The binder covered a surface of strands, loops and short helical stretches on a DUF4166 domain-containing protein from Halobacteria, mixing leucines and prolines with several arginines. The sequence shown may be only one domain of that protein. All structures and binding effects were computed, not measured, and could be mistaken.

Target sequence: MTGVYERALGEAAADLHPKVRDRYSLAPDDGTVCVGRGEMDITRGTLVLPALYAMTTQNMLFPEAGEGVPFSVTTVAYTTEGGHEAMTTRRAFDFGETTRLFDSLTVWDAEAERLLDFLGTHGRIASELHPRVEDGALVVTGGRQWARLGNRYVPLPGPLAANVEVRDRYDEADERYHVTATVENDLVGHMLGYRGTFTQEQTDGDGTPDDLRIVRGLDRLPPR

Starting design: DEEAFEEFWEASEEYFRGEGDDDDDDDLSDEEDAEFLRGMLIVYFTMMGYSEEEIQELLDRLRR

The two are predicted to dock like this:
Amino acid sequence: MTGVYERALGEAAADLHPKVRDRYSLAPDDGTVCVGRGEMDITRGTLVLPALYAMTTQNMLFPEAGEGVPFSVTTVAYTTEGGHEAMTTRRAFDFGETTRLFDSLTVWDAEAERLLDFLGTHGRIASELHPRVEDGALVVTGGRQWARLGNRYVPLPGPLAANVEVRDRYDEADERYHVTATVENDLVGHMLGYRGTFTQEQTDGDGTPDDLRIVRGLDRLPPR
Amino acid sequence: DEEAFEEFWEASEEYFRGEGDDDDDDDLSDEEDAEFLRGMLIVYFTMMGYSEEEIQELLDRLRR
């Protein structure tokens, strides 16, 4: 049973810290739900506030910032109705008066041998992902990006494209996962970042919860 | 980069005029697609330095 990140990393997956590998090796349809909980320090760029606000309607990025923001991350792996091996990642940030979601569906494109990410509950932005291992940590950067209109893909013009990096490592001393994520744009610079720690647990579910089967209707993938 | 913007603008025109691709099988309509594209264009033109008035004028052209 092989998770989508294991497929993308190939032999390099063995170089991940065992806790990181375990977190990123959920196999489709085994019913396991991983829930991580902790706190994040969140930053944003001032010049991009209107853009971040518009993205909250899709559960992608958000305008709020703060220190020590209560955070949870839920991951499940499954085969989509369209036959794609996938992993949902739902991040929730509790700002008190509102909770913001940051959803993605990560898909292994076996035909093109690439990892894809569909951002937001409806997958309105598609992105190539390039995972690698550094000192046991998972490091993921983004590649080509598209606006997704159902099963049609339109390349994002440069001013709309984002430079994304996520680093996820496990610290033996505090027994916690440490994550850093940055979203930047060549035109406006820093858009959003978060950094923090969490612990996680796995529970057996009775199938994948329906609300975690995001990006409904996915069939065609972006051009090779 | 100019090619990507032209594709994006042309796709937006199609969806705003009701000419979008109806054979997708996700759970969103052409109207919802048009609303998403409108938001992306607002972001694009804001980042390029256009005023709210200029942006509204550009978006009104998509409905024609």

The starting design, a 64-residue minibinder, served as the first working design. Its first helix lay against target Leu149, Arg152, Val154, Pro157 and Leu160. An acidic loop passed target His122, Gly150 and Arg216, and the second helix ran from target Arg124 to Ala51, Pro159 and Val188.

## Variant 1: position 8

The binder received tryptophan in place of Phe8, a first-helix residue that had rested against target Val154, Pro157 and Leu160. The predicted outcome for binding was essentially no change, and the working design stayed as it was.

Trp8 kept Val154 and reached target Ala147, but left Pro157 and Leu160. Elsewhere, binder Phe36 picked up target Ala147 and Leu149, and binder Met47 met target Leu187. The larger ring apparently traded one set of nonpolar contacts for another of similar worth.

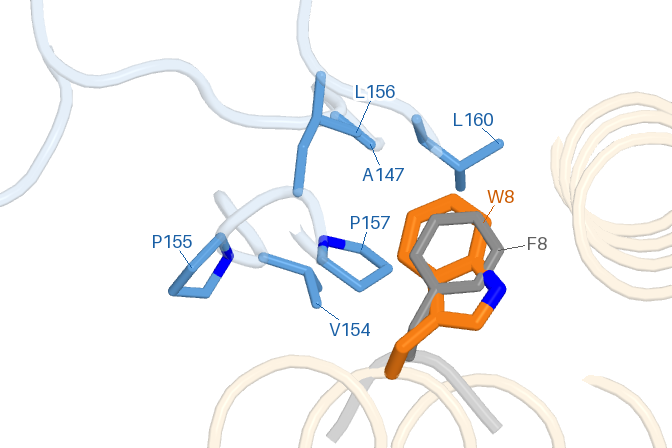
Tryptophan (orange) in place of binder Phe8 (gray), with target residues in blue, including Ala147, Val154, Pro157 and Leu160. Each close-up shows one of several predicted models, with close polar atoms joined by dashes; the discussion ignores those that don't recur across predictions.

## Variant 2: position 43

Val43, in the binder's second helix, had touched target Ala51 and Leu160. Once threonine was introduced in its place, the design was predicted to bind about as tightly as before, and the change was not kept.

Thr43 retained both neighbors and added a hydrogen bond to the backbone of Ala51. Threonine is close to valine in shape, and the new bond may only have repaid the cost of taking a hydroxyl out of water.

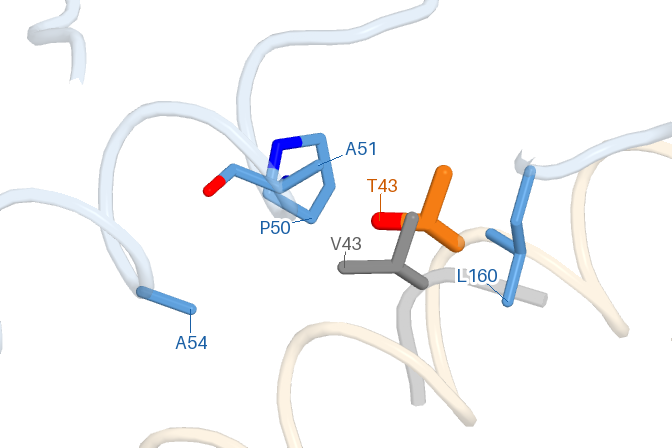
Threonine in place of binder Val43, shown with target Pro50, Ala51, Ala54 and Leu160.

## Variant 3: position 44

This variant had leucine in place of Tyr44, whose ring extended from the second helix over target Pro157, Pro159 and Leu160. The modelled complex appeared less stable than that of the working design, so tyrosine remained.

Leu44 touched the same residues, but binder Met48 lost target Pro159. New contacts from binder Glu32, Phe36 and Met47 to target Thr57, Met55 and Leu187, respectively, did not compensate. Aromatic rings stack well on proline, and a smaller, branched side chain probably covered this surface less effectively.

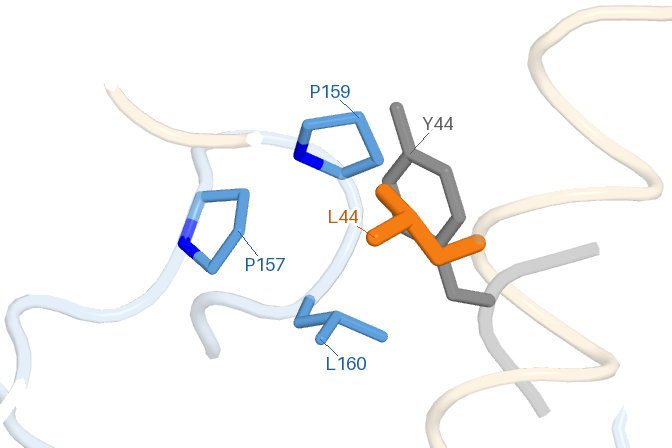
Leucine in place of binder Tyr44, shown with target Pro157, Pro159 and Leu160.

## Variant 4: positions 15 and 44

Alanine in place of Tyr15 was combined with phenylalanine in place of Tyr44. Tyr15 had leaned from the first helix onto target Leu149, while Tyr44 had covered target Pro157, Pro159 and Leu160. In the prediction the pair seemed to hurt binding, and it was dropped.

Ala15 made no lasting contact with the target, and Phe44 held Pro159 and Leu160 but not Pro157. Reduced cover of either Leu149 or Pro157 could have accounted for the decline.

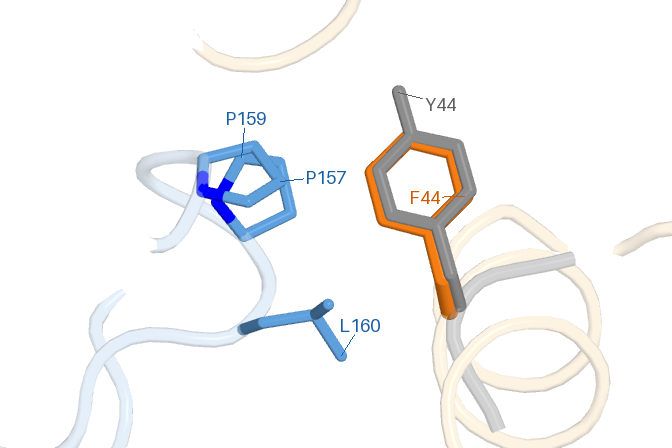
Phenylalanine in place of binder Tyr44, shown with target Pro157, Pro159 and Leu160.

## Variant 5: positions 8 and 44

The changes were tyrosine in place of Phe8 and glutamate in place of Tyr44. Both original rings had touched target Pro157 and Leu160, with Phe8 also meeting Val154 and Tyr44 meeting Pro159. Predicted affinity fell sharply, and neither change was retained.

The binder could not be placed reliably, so no new contacts could be read. A charge against the nonpolar prolines was a plausible cause, although the added hydroxyl at position 8 may also have contributed.

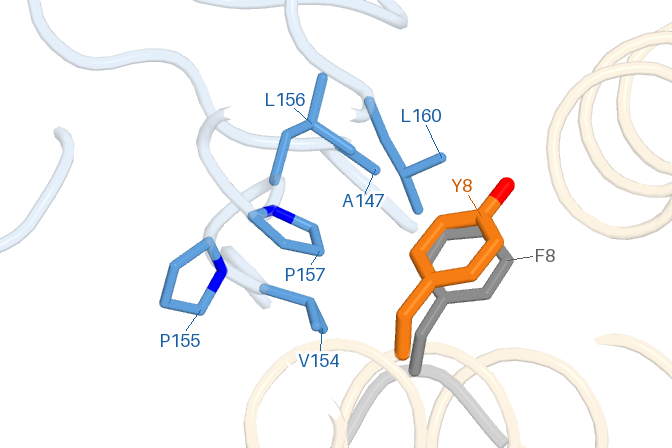
Tyrosine in place of binder Phe8, shown with target Ala147, Val154, Pro157 and Leu160.

## Variant 6: positions 1 and 37

The binder was given threonine in place of Asp1 and aspartate in place of Leu37. Asp1 had hydrogen-bonded to the backbone of target Gly158, and Leu37, in the second helix, had rested on target Leu149. The complex showed severely impaired binding in the prediction, and the variant was set aside.

No dependable binding arrangement emerged. Aspartate is a poor partner for leucine and tends to weaken helices, but any such effect could not be separated from the change at the amino terminus.

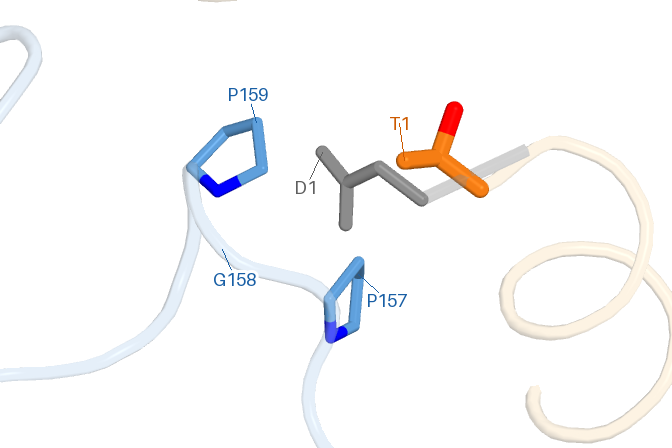
Threonine in place of binder Asp1, shown with target Pro157, Gly158 and Pro159.

## Variant 7: positions 28 and 33

This variant carried valine in place of Leu28 and glutamate in place of Asp33. Leu28, in the loop, had touched target His122, while Asp33, in the second helix, had formed a salt bridge with target Arg124 and touched Leu149. The computed outcome was no appreciable change in binding, leaving the working design unaltered.

Val28 had no persistent target partner. Glu33 preserved the salt bridge and hydrogen-bonded to the backbone of target Gly150, though it left Leu149. Binder Met40 and Met47 gained target Ile125 and Leu187, respectively. These gains and losses may have cancelled.

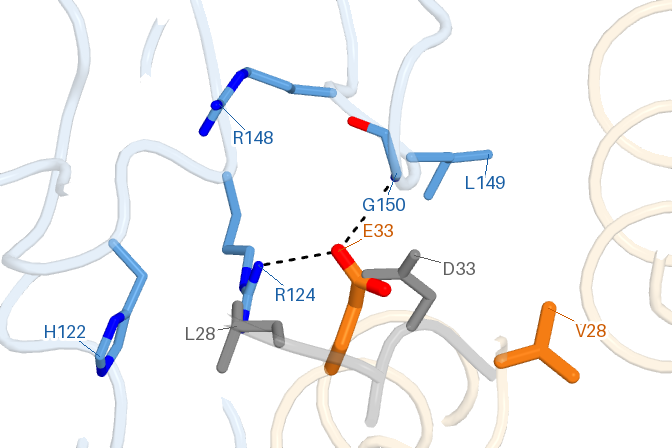
Valine in place of binder Leu28 and glutamate in place of Asp33, shown with target His122, Arg124, Leu149 and Gly150.

## Variant 8: positions 24 and 44

Loop residue Asp24 had lain against target Gly150, and Tyr44 against target Pro157, Pro159 and Leu160. Once glutamine was introduced in place of Asp24 and phenylalanine in place of Tyr44, the design became a much weaker binder by prediction. Both changes were discarded.

The binder's position was too uncertain for contacts to explain the result. Phe44 had also featured in the milder decline of variant 4, which cast suspicion on losing the tyrosine hydroxyl, but it was never tested alone. Removing a negative charge near the target's arginines might also have mattered.

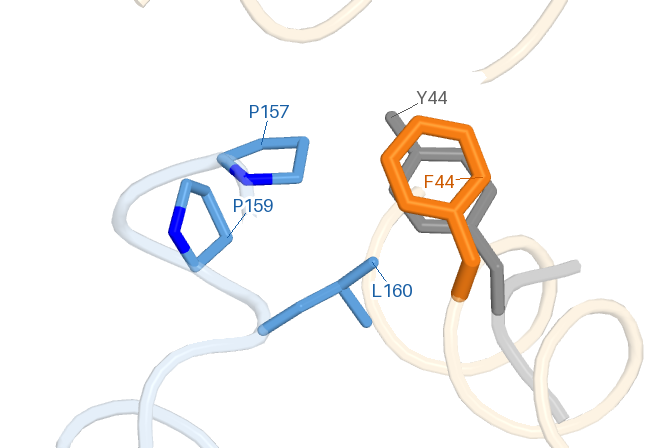
Phenylalanine in place of binder Tyr44, shown with target Pro157, Pro159 and Leu160.

## Variant 9: position 39

The sole change was phenylalanine in place of Gly39, a second-helix residue with no consistent target contact. The modelled complex appeared more stable than that of the working design, and this variant took over that role.

Phe39 reached target Ala54. The ring probably covered nonpolar surface that glycine had left open, and replacing a flexible glycine may also have steadied the helix.

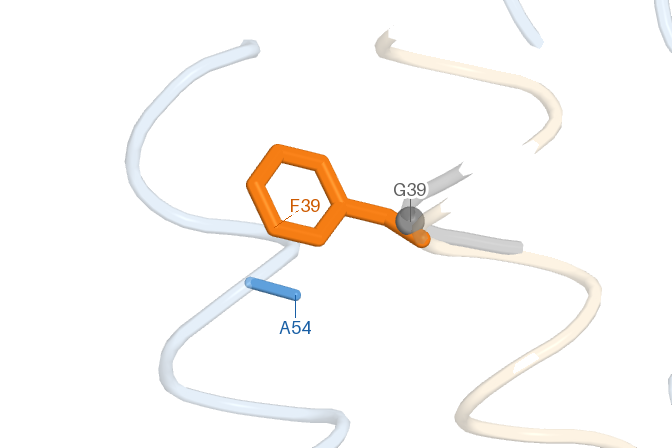
Phenylalanine in place of binder Gly39, shown with target Ala54.

## Variant 10: positions 40 and 47

Leucine was put in place of both Met40 and Met47 in the second helix. Met40 had touched target Leu160, and Met47 target Asn185 and Val188. The changes seemed to do little to predicted binding and were not carried forward.

Leu40 only grazed target Ala147, Leu156 and Leu160, and Leu47 similarly brushed Pro159, Leu160, Leu187 and Val188. Binder Asp27 gained a hydrogen bond to target His122 and binder Phe36 met target Ile125, while binder Ala4 and Val43 lost target Pro157 and Ala51, respectively. Nonpolar side chains of similar size apparently served about equally well.

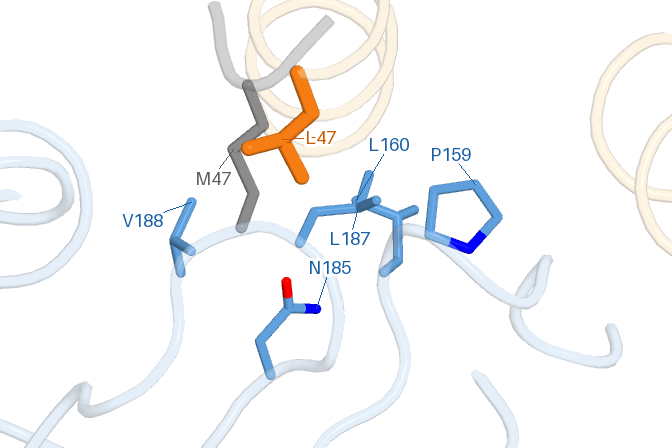
Leucine in place of binder Met47, shown with target Pro159, Leu160, Asn185, Leu187 and Val188.

## Variant 11: positions 8 and 43

Methionine in place of Phe8 was paired with glutamine in place of Val43. Phe8 had contacted target Val154, Pro157 and Leu160, and Val43 target Ala51 and Leu160. Predicted affinity rose, and the variant, which still carried Phe39, became the working design.

Met8 kept all of the ring's partners, whereas Gln43 kept only Ala51. Binder Ala4, Phe36 and Met47 gained target Pro155, Ala147 and Leu187, respectively. Flexible methionine may have let the helices settle closer to the target, but neither change could be credited alone.

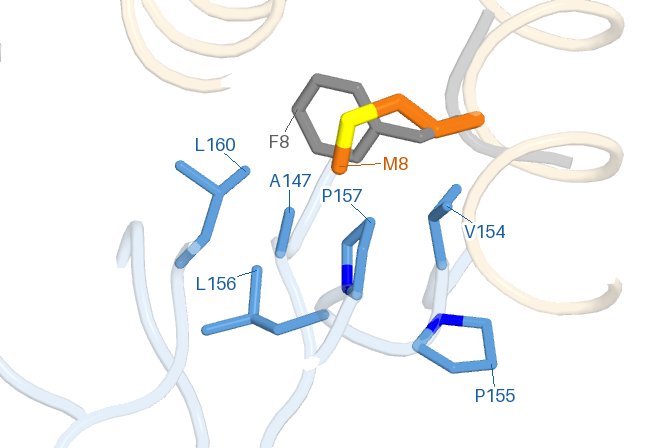
Methionine in place of binder Phe8, shown with target Ala147, Val154, Pro155, Pro157 and Leu160.

## Variant 12: positions 28 and 33

The binder received phenylalanine in place of Leu28 and asparagine in place of Asp33. Leu28 had by then been touching target His122 and Arg124, while Asp33 had maintained its salt bridge to Arg124 and its contact with Leu149. The complex showed improved binding in the prediction, and both changes entered the working design.

Phe28 kept His122 and Arg124 and extended to target Arg148 and Gly150. Asn33 hydrogen-bonded to Arg124 and stayed against Leu149. Binder Asp27 shifted from target Arg216 to Gly217, and binder Met47 lost target Leu187. Aromatic rings pair well with arginine and histidine, so the broader cover may have helped, although the two changes were not separated. The salt bridge to Arg124 appeared dispensable in this setting.

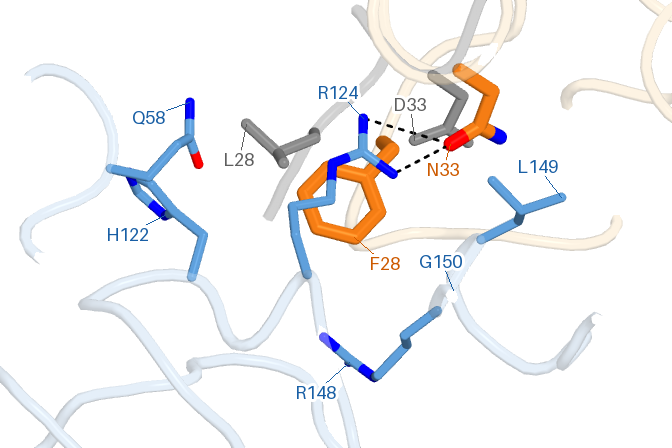
Phenylalanine in place of binder Leu28 and asparagine in place of Asp33, shown with target His122, Arg124, Arg148, Leu149 and Gly150.

## Variant 13: positions 39 and 43

The changes were leucine in place of Phe39 and arginine in place of Gln43, residues that had touched target Ala54 and Ala51, respectively. The predicted outcome was a steep decline in binding, and the working design was retained.

The binder shifted on the target, neither new side chain found a stable partner, and binder Asp1 lost its hydrogen bond to the backbone of target Gly158. Leucine may have fallen short of Ala54, or a long, charged arginine may have suited the nonpolar surface around Ala51 poorly.

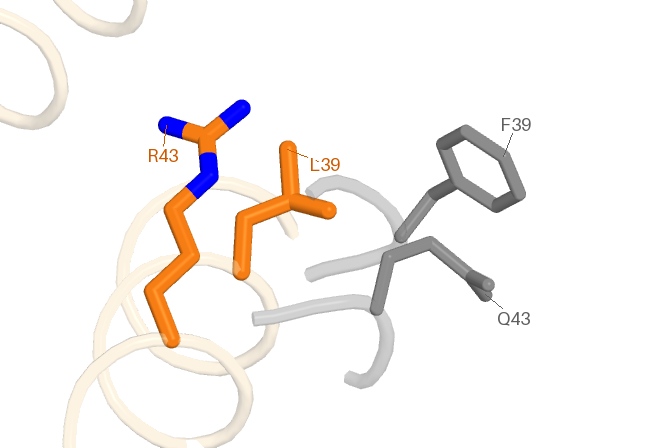
Leucine in place of binder Phe39 and arginine in place of Gln43, with the earlier binder laid onto the variant's pose and no target residue near enough to draw.

## Variant 14: positions 1 and 15

Asp1 had touched target Pro157 and bonded to the Gly158 backbone, while Tyr15 had only skimmed target Leu149 and Arg152. Once asparagine was introduced in place of Asp1 and arginine in place of Tyr15, the design was predicted to be a far weaker binder, and it was not adopted.

No trustworthy placement was obtained. Arg15 could have been repelled by target Arg152, and asparagine may have accepted the backbone hydrogen bond less strongly than aspartate. As in variant 6, the role of Asp1 was not isolated.

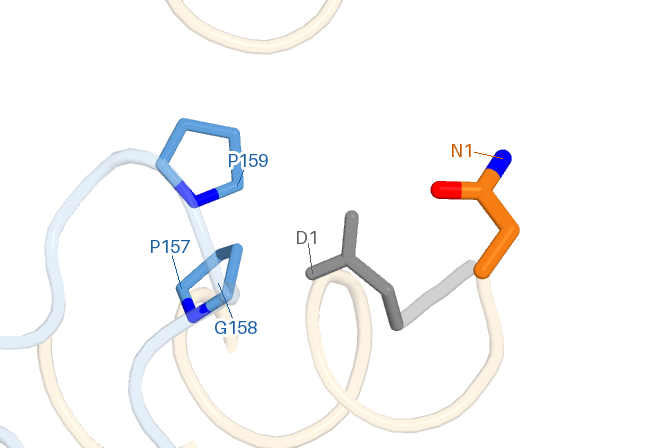
Asparagine in place of binder Asp1, with the variant laid onto the earlier design's pose beside target Pro157, Gly158 and Pro159.

## Variant 15: positions 27 and 33

Lysine in place of Asp27 was combined with serine in place of Asn33. Asp27 had formed a salt bridge with target Arg148 and touched Gly217, while Asn33 had hydrogen-bonded to target Arg124 and touched Leu149. The modelled complex appeared much less stable than that of the working design, and both changes were rejected.

Lys27 kept Gly217 but not the salt bridge, and Ser33 merely brushed Leu149. The backbone hydrogen bond from binder Glu32 to target Arg124 also disappeared. Reversing a charge beside Arg148 and losing the bonds to Arg124 were both likely contributors.

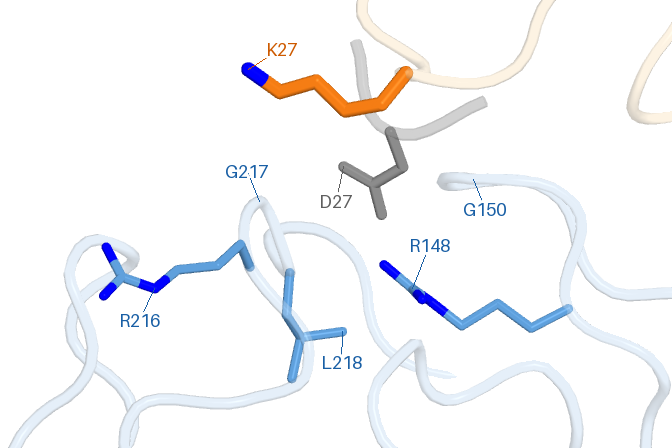
Lysine in place of binder Asp27, shown with target Arg148, Gly150, Arg216, Gly217 and Leu218.

## The final design and the target's preferences

Variant 12 was the best design overall, with a confidently modelled interface and far better predicted binding than the starting design. It carried Phe39 from variant 9, Met8 and Gln43 from variant 11, and its own Phe28 and Asn33.

Final design: DEEAFEEMWEASEEYFRGEGDDDDDDDFSDEENAEFLRFMLIQYFTMMGYSEEEIQELLDRLRR

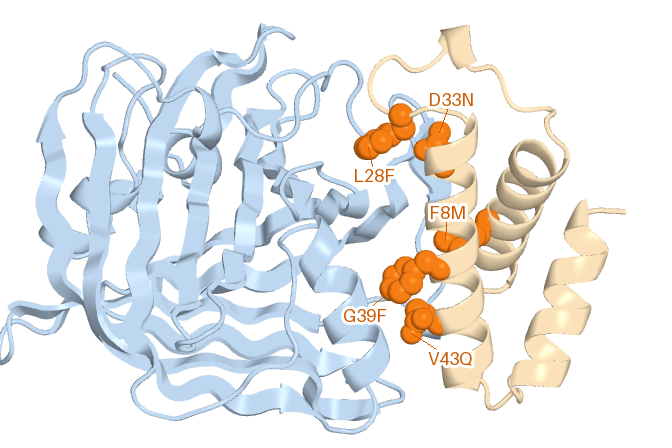
The final complex, with the target in pale blue, the binder in pale orange and the side chains that differ from the starting design as orange spheres.

The predictions favored broad nonpolar cover. Single changes supported tyrosine over leucine at binder position 44, against target Pro157, Pro159 and Leu160, and phenylalanine over glycine at position 39, against target Ala54. Position 8 accepted phenylalanine, tryptophan or methionine beside target Val154, while positions 40 and 47 tolerated methionine or leucine. Binder Phe36 and Leu37 covered target Leu149, and position 43 accommodated uncharged valine, threonine or glutamine beside target Ala51.

Around the target's arginines, paired changes made the evidence less direct. The predictions favored an aromatic ring at binder position 28, a side chain at 33 able to bond to target Arg124, and an acid at 27 facing target Arg148. They also favored keeping binder Asp1, Tyr15 and Asp24, though none was tested alone. The changes to avoid, judging from the combinations predicted to bind much more weakly, were charges against nonpolar surface at binder positions 37, 43 and 44, and positive charges near the target's arginines at binder positions 15 and 27.